The target is a Bola-like protein from Dothideomycetes.

Target sequence: MKLYSSASAVEAPDYLSEAERKVFTIIQEGLQPTKLEVQDISGGCGSMYGIDIVSEKFVGLPVIKQHRLVNQVLGEEIKKWHGVQLKTKAP

Starting nanobody (VHH) sequence: QVQLQESGGGLVQAGGSLRLSCAASGFTFPILLTGWYRQAPGKEREFVAWIYDDGGTEYADSVKGRFTISRDNAKNTVYLQMNSLKPEDTAVYYCARIDDSGFVIYVYWGQGTQVTVSS

All structures and binding outcomes described here are computed predictions, not measurements.

Trial 1 makes G102R in the binder's CDR3. Against the reference, meaning the best design so far and here the starting sequence, the variant roughly ties on predicted affinity. Glycine only grazes the target's V63 and H67, and arginine does no more. Binder Y52 gains a hydrogen bond to target Q72 without evident benefit, and the reference stays unchanged.

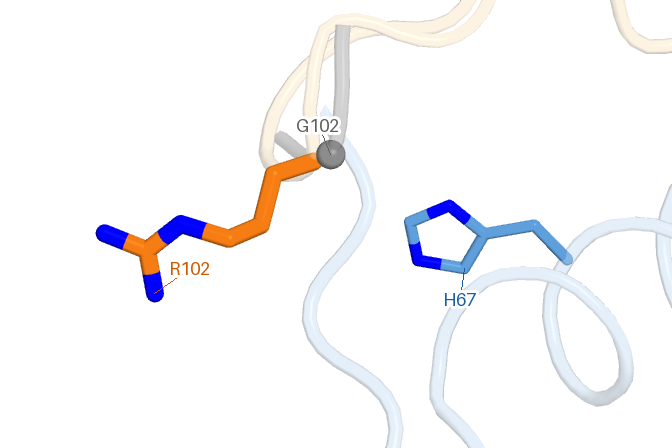
G102R beside target H67, with the old side chain gray, the new one orange and the target's residues blue. These views use one predicted model apiece and draw its polar contacts as dashes; the description keeps to bonds found in a majority of the models.

Trial 2 tries G102Y, which likely ties with the reference on binding. The tyrosine ring rests against target V63, which glycine hardly reaches. There seems to be room for a large side chain here but little reward for it, so glycine stays.

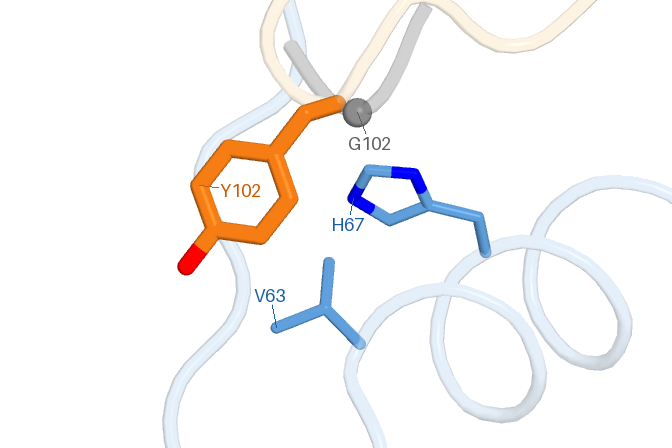
G102Y with target V63 and H67.

Trial 3 pairs L32T in CDR1 with V107A in CDR3, and predicted binding is far weaker than the reference's. Binder L32 normally leans on target R68, while binder V107 lies against target H82 and shares a backbone hydrogen bond with it. The variant has no reliable pose. Both mutations remove nonpolar surface, but this trial cannot divide the blame.

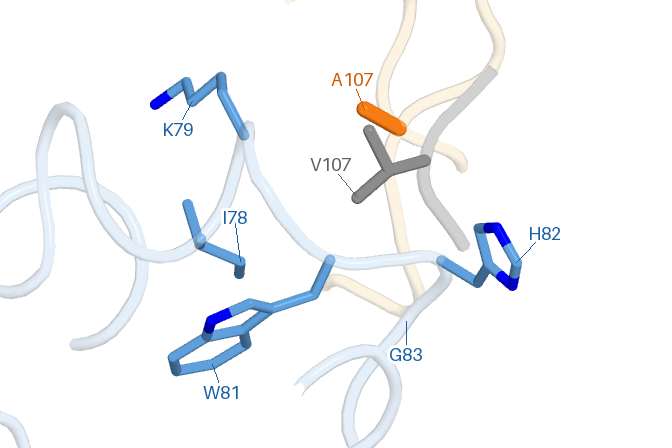
V107A laid onto the earlier design's pose, with target I78, K79, W81, H82 and G83.

If the binder takes on Y52M in CDR2 and I105D in CDR3, as in trial 4, its engagement will likely be severely impaired. In the reference, Y52 meets target R68, and I105 nestles among target H67, I78, V84 and L86 while pairing its backbone with V84. No convincing complex emerges. Burying a charge in that largely hydrophobic patch is a plausible cause, though losing the aromatic ring may also matter.

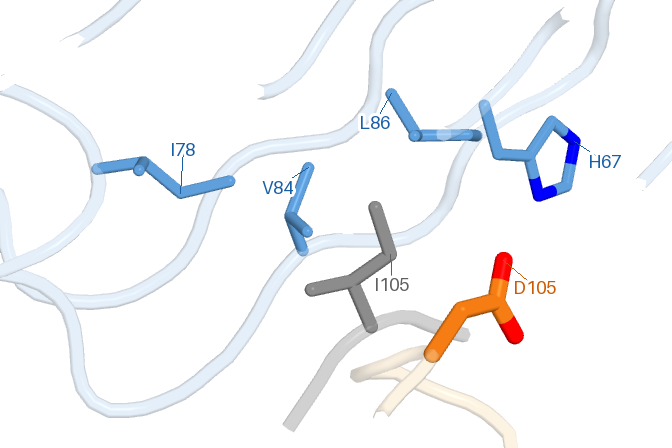
I105D with target H67, I78, V84 and L86.

Trial 5 makes V104P in CDR3, and the variant loses heavily to the reference on predicted affinity. Valine lies against target Q85, and its neighbours F103 and I105 form backbone hydrogen bonds with the target strand at L86 and V84. The variant cannot be placed with confidence. Proline restricts backbone geometry and probably disrupts this strand pairing.

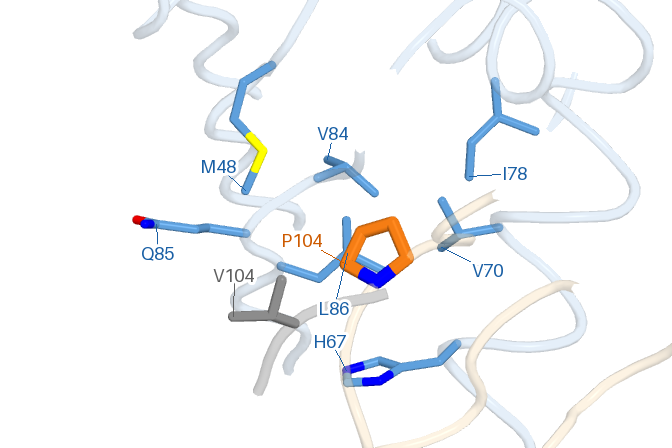
V104P laid onto the earlier design's pose, with target M48, H67, V70, I78, V84, Q85 and L86.

Trial 6 tests L32T alone, which likely loses on binding by a wide margin. Again there is no dependable pose, suggesting that the shorter, more polar threonine cannot replace leucine against target R68. This mutation is enough to account for trial 3, leaving the effect of V107A unknown.

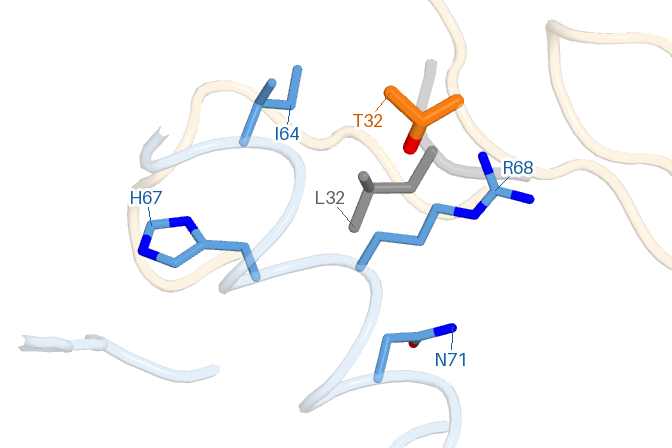
L32T laid onto the earlier design's pose, with target I64, H67, R68 and N71.

Trial 7 combines L33A in CDR1 with V104T in CDR3, and modelled binding is stronger than the reference's. Alanine gives up leucine's glancing contact with target N71 and K79, while threonine sits on target Q85 as valine does. Threonine keeps valine's branched, strand-friendly shape and adds a hydroxyl that may suit a polar neighbour, but neither mutation can be credited separately. Both enter the new reference.

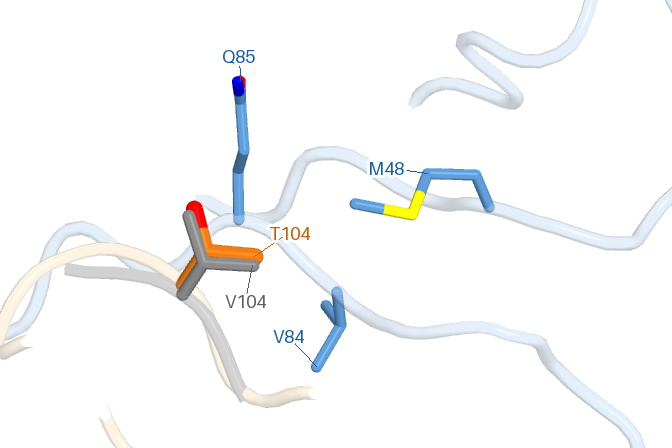
V104T with target M48, V84 and Q85.

With D100S in CDR3, in trial 8, the binder's engagement will likely be greatly impaired. The aspartate touches target H67 and hydrogen-bonds to it, whereas the serine variant yields no trustworthy pose. Being shorter and uncharged, serine may be a poorer partner for the histidine.

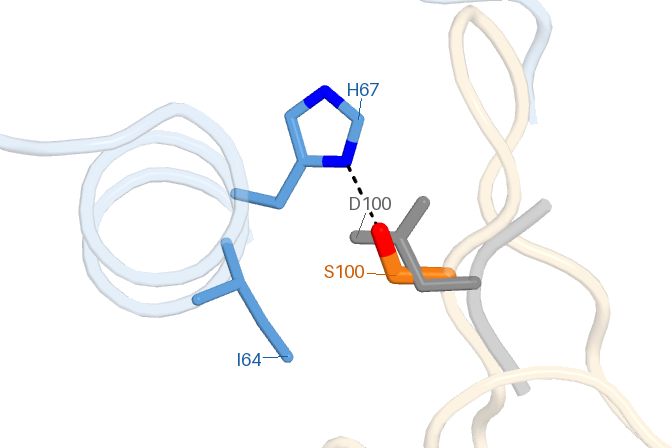
D100S with target I64 and H67.

Trial 9 makes G56S in CDR2, and the variant wins against the reference on predicted affinity. Neither residue holds a steady contact with the target, so the contacts do not explain the gain. G56S is carried forward with L33A and V104T.

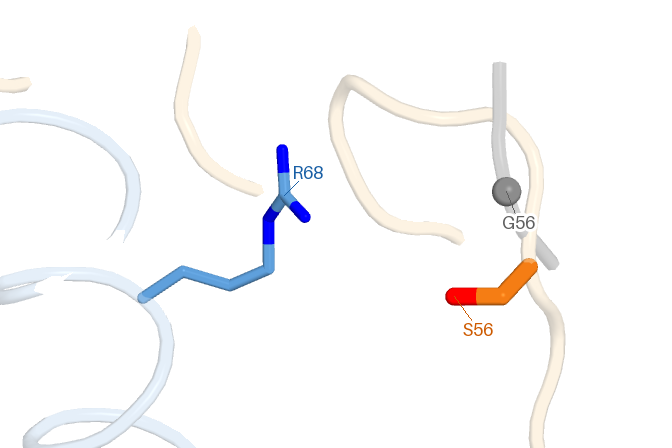
G56S with target R68.

Trial 10 introduces V107L, which likely loses to this reference on binding. The backbone hydrogen bond to target H82 survives, but the side chain trades target I78 and H82 for K79. Binder framework residue W109 loses its hydrogen bond to the K79 backbone, and binder L32 and D54 lose their packing against target N71 and R68, respectively. The longer leucine may nudge the whole binder out of position.

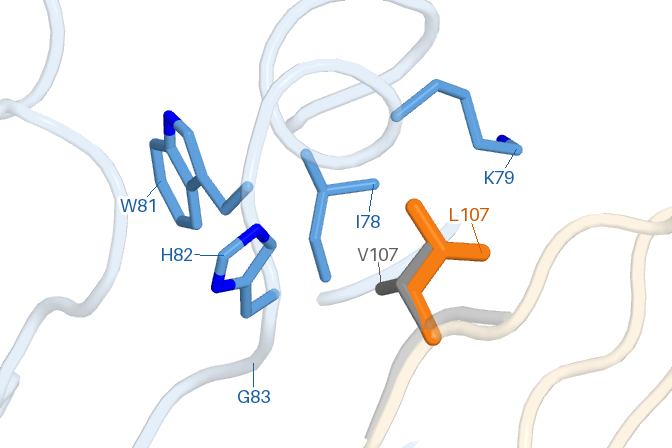
V107L with target I78, K79, W81, H82 and G83.

Trial 11 joins D53L in CDR2 with G102R, and computed binding is much weaker than the reference's. Binder D53 forms a salt bridge with target R68 that leucine cannot make, and the variant finds no credible pose. Since G102R was about neutral in an earlier background, suspicion falls on D53L.

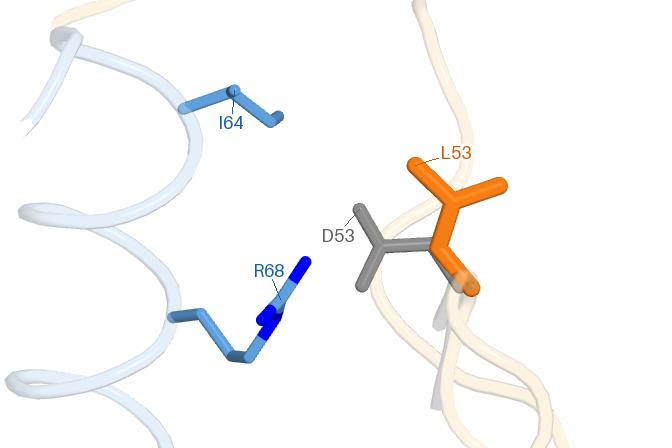
D53L laid onto the earlier design's pose, with target I64 and R68.

If the binder takes on D53V alone, as in trial 12, its engagement will likely be sharply reduced. Valine also removes the carboxylate facing target R68, and the binder's placement is again uncertain. Both substitutions point to a need for that salt bridge, even with binder D54 still present next door.

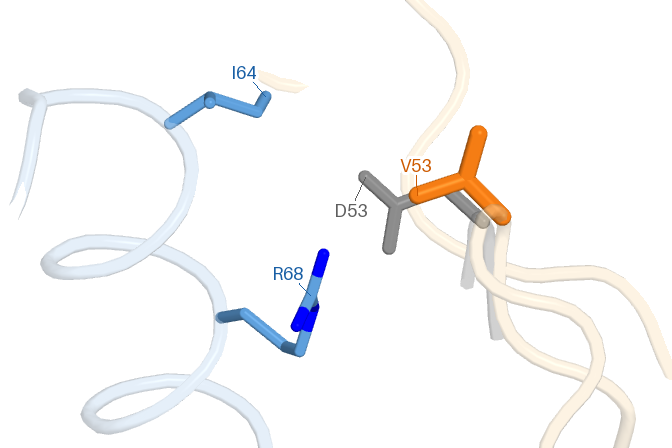
D53V laid onto the earlier design's pose, with target I64 and R68.

Trial 13 makes T104L, and the variant falls far behind the reference on predicted affinity. Leucine still meets target Q85, although binder D54 loses its packing against target R68. That seems too little to explain so large a drop. One possibility is that valine and threonine, which branch at the beta carbon, support the extended CDR3 backbone better than leucine or proline.

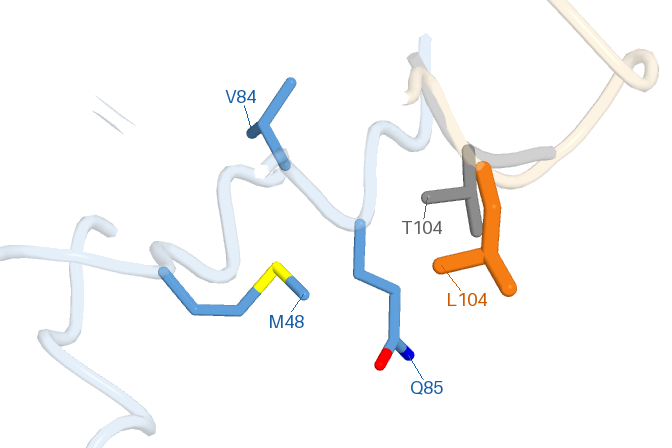
T104L with target M48, V84 and Q85.

Trial 14 tries G102D, which likely loses badly to the reference on binding. Glycine merely brushes target V63 and H67, yet aspartate leaves no well-defined complex. Because arginine and tyrosine were tolerated earlier, size is an unlikely cause. The negative charge may be unwelcome, perhaps because binder D100 is close by.

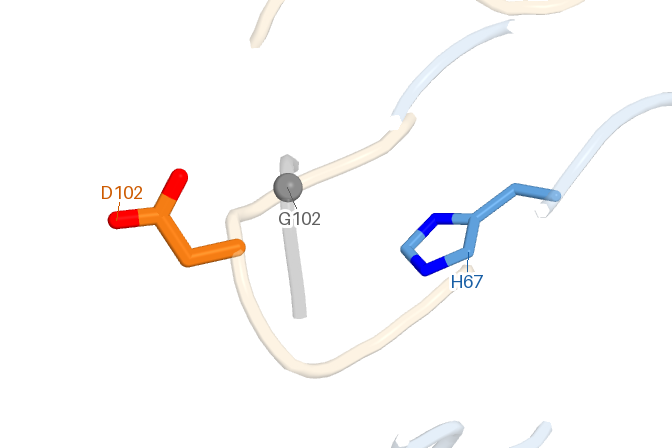
G102D with target H67.

Trial 15 repeats D100S, now on the reference carrying G56S, and expected binding is weaker. This time there is a pose to inspect: serine keeps a hydrogen bond to target H67 but loses aspartate's packing against target I64 and H67. The penalty is less severe than in trial 8, but a hydrogen bond alone appears insufficient here.

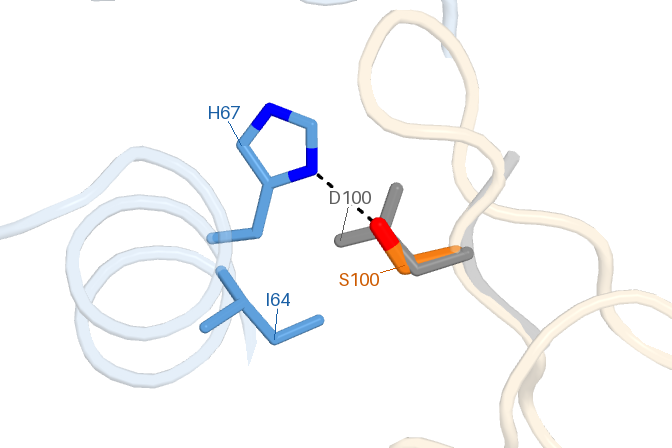
D100S with target I64 and H67.

With L32G, in trial 16, the binder's engagement will likely be severely impaired. In the current reference, leucine spans I64, R68 and N71 on the target helix, whereas glycine makes no lasting contact. Binder Y52 and D54 also lose their packing against target Q72 and R68, respectively. Together with L32T, this suggests that leucine's nonpolar bulk helps seat CDR1 and CDR2 on the helix.

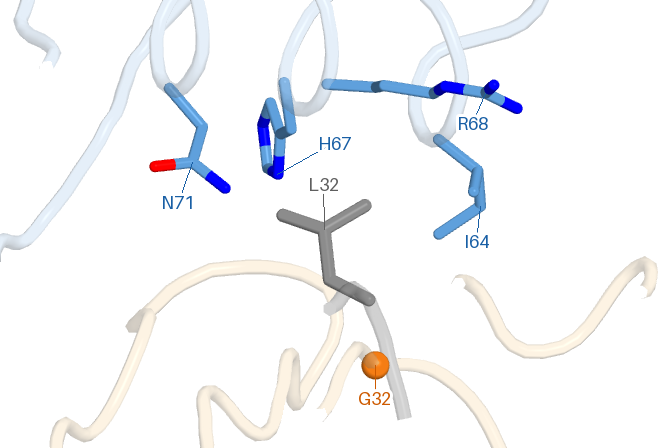
L32G with target I64, H67, R68 and N71.

Trial 17 makes Y52W in CDR2, and the variant beats the reference on predicted affinity. Tryptophan keeps tyrosine's contacts with target R68 and Q72 and also reaches N71. Its broader ring plausibly covers the helix well enough to outweigh the loss of packing between binder W109 and target K79. The mutation is kept.

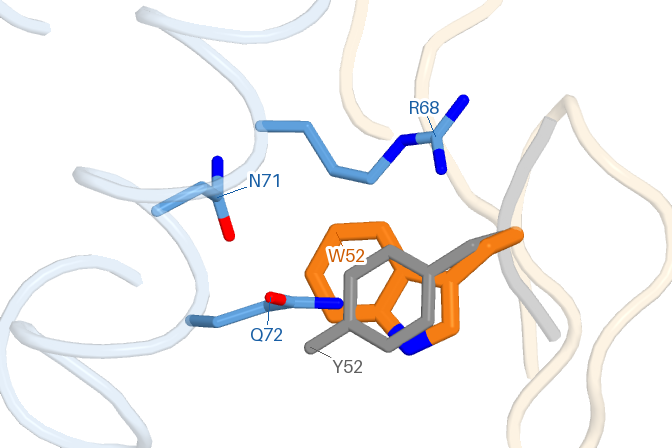
Y52W with target R68, N71 and Q72.

The best design overall carries L33A, Y52W, G56S and V104T. It ranks far above the start in predicted binding, and its interface is modelled with moderate confidence.

Final sequence: QVQLQESGGGLVQAGGSLRLSCAASGFTFPILATGWYRQAPGKEREFVAWIWDDGSTEYADSVKGRFTISRDNAKNTVYLQMNSLKPEDTAVYYCARIDDSGFTIYVYWGQGTQVTVSS

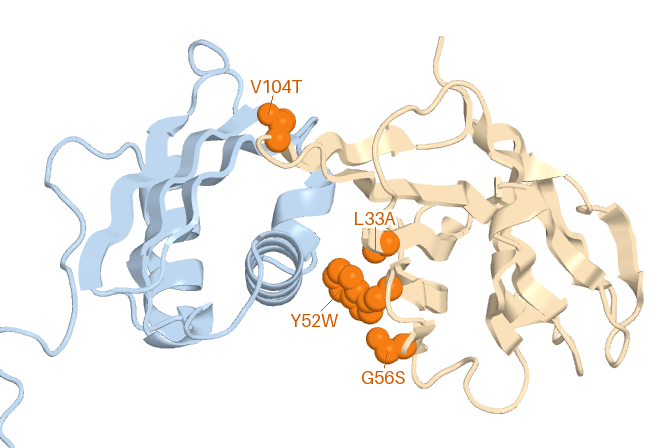
The whole final complex, with the target pale blue, the binder pale orange and side chains that differ from the start as orange spheres.

The predictions favour a binder that covers the target helix around R68 and pairs with the target strand at V84 to L86. On the helix, the binder does best with a bulky hydrophobic leucine at 32, a broad aromatic ring at 52 and aspartates at 53 and 100, facing target R68 and H67 respectively. Binder D54 also forms a salt bridge with R68, while binder Y37, W50, I98 and W109 gather around target K79, though none of these positions was varied.

Along the strand, the predictions favour an extended CDR3 with its backbone hydrogen bonds intact: threonine or valine at 104, probably a hydrophobic residue at 105, and valine over leucine at 107. Alanine at 33 and serine at 56 belong to the best design without any clear contact role. The binder changes to avoid are shrinking 32, replacing the aspartate at 53 or 100, putting proline or leucine at 104, and adding a negative charge at 102 or, less certainly, at 105.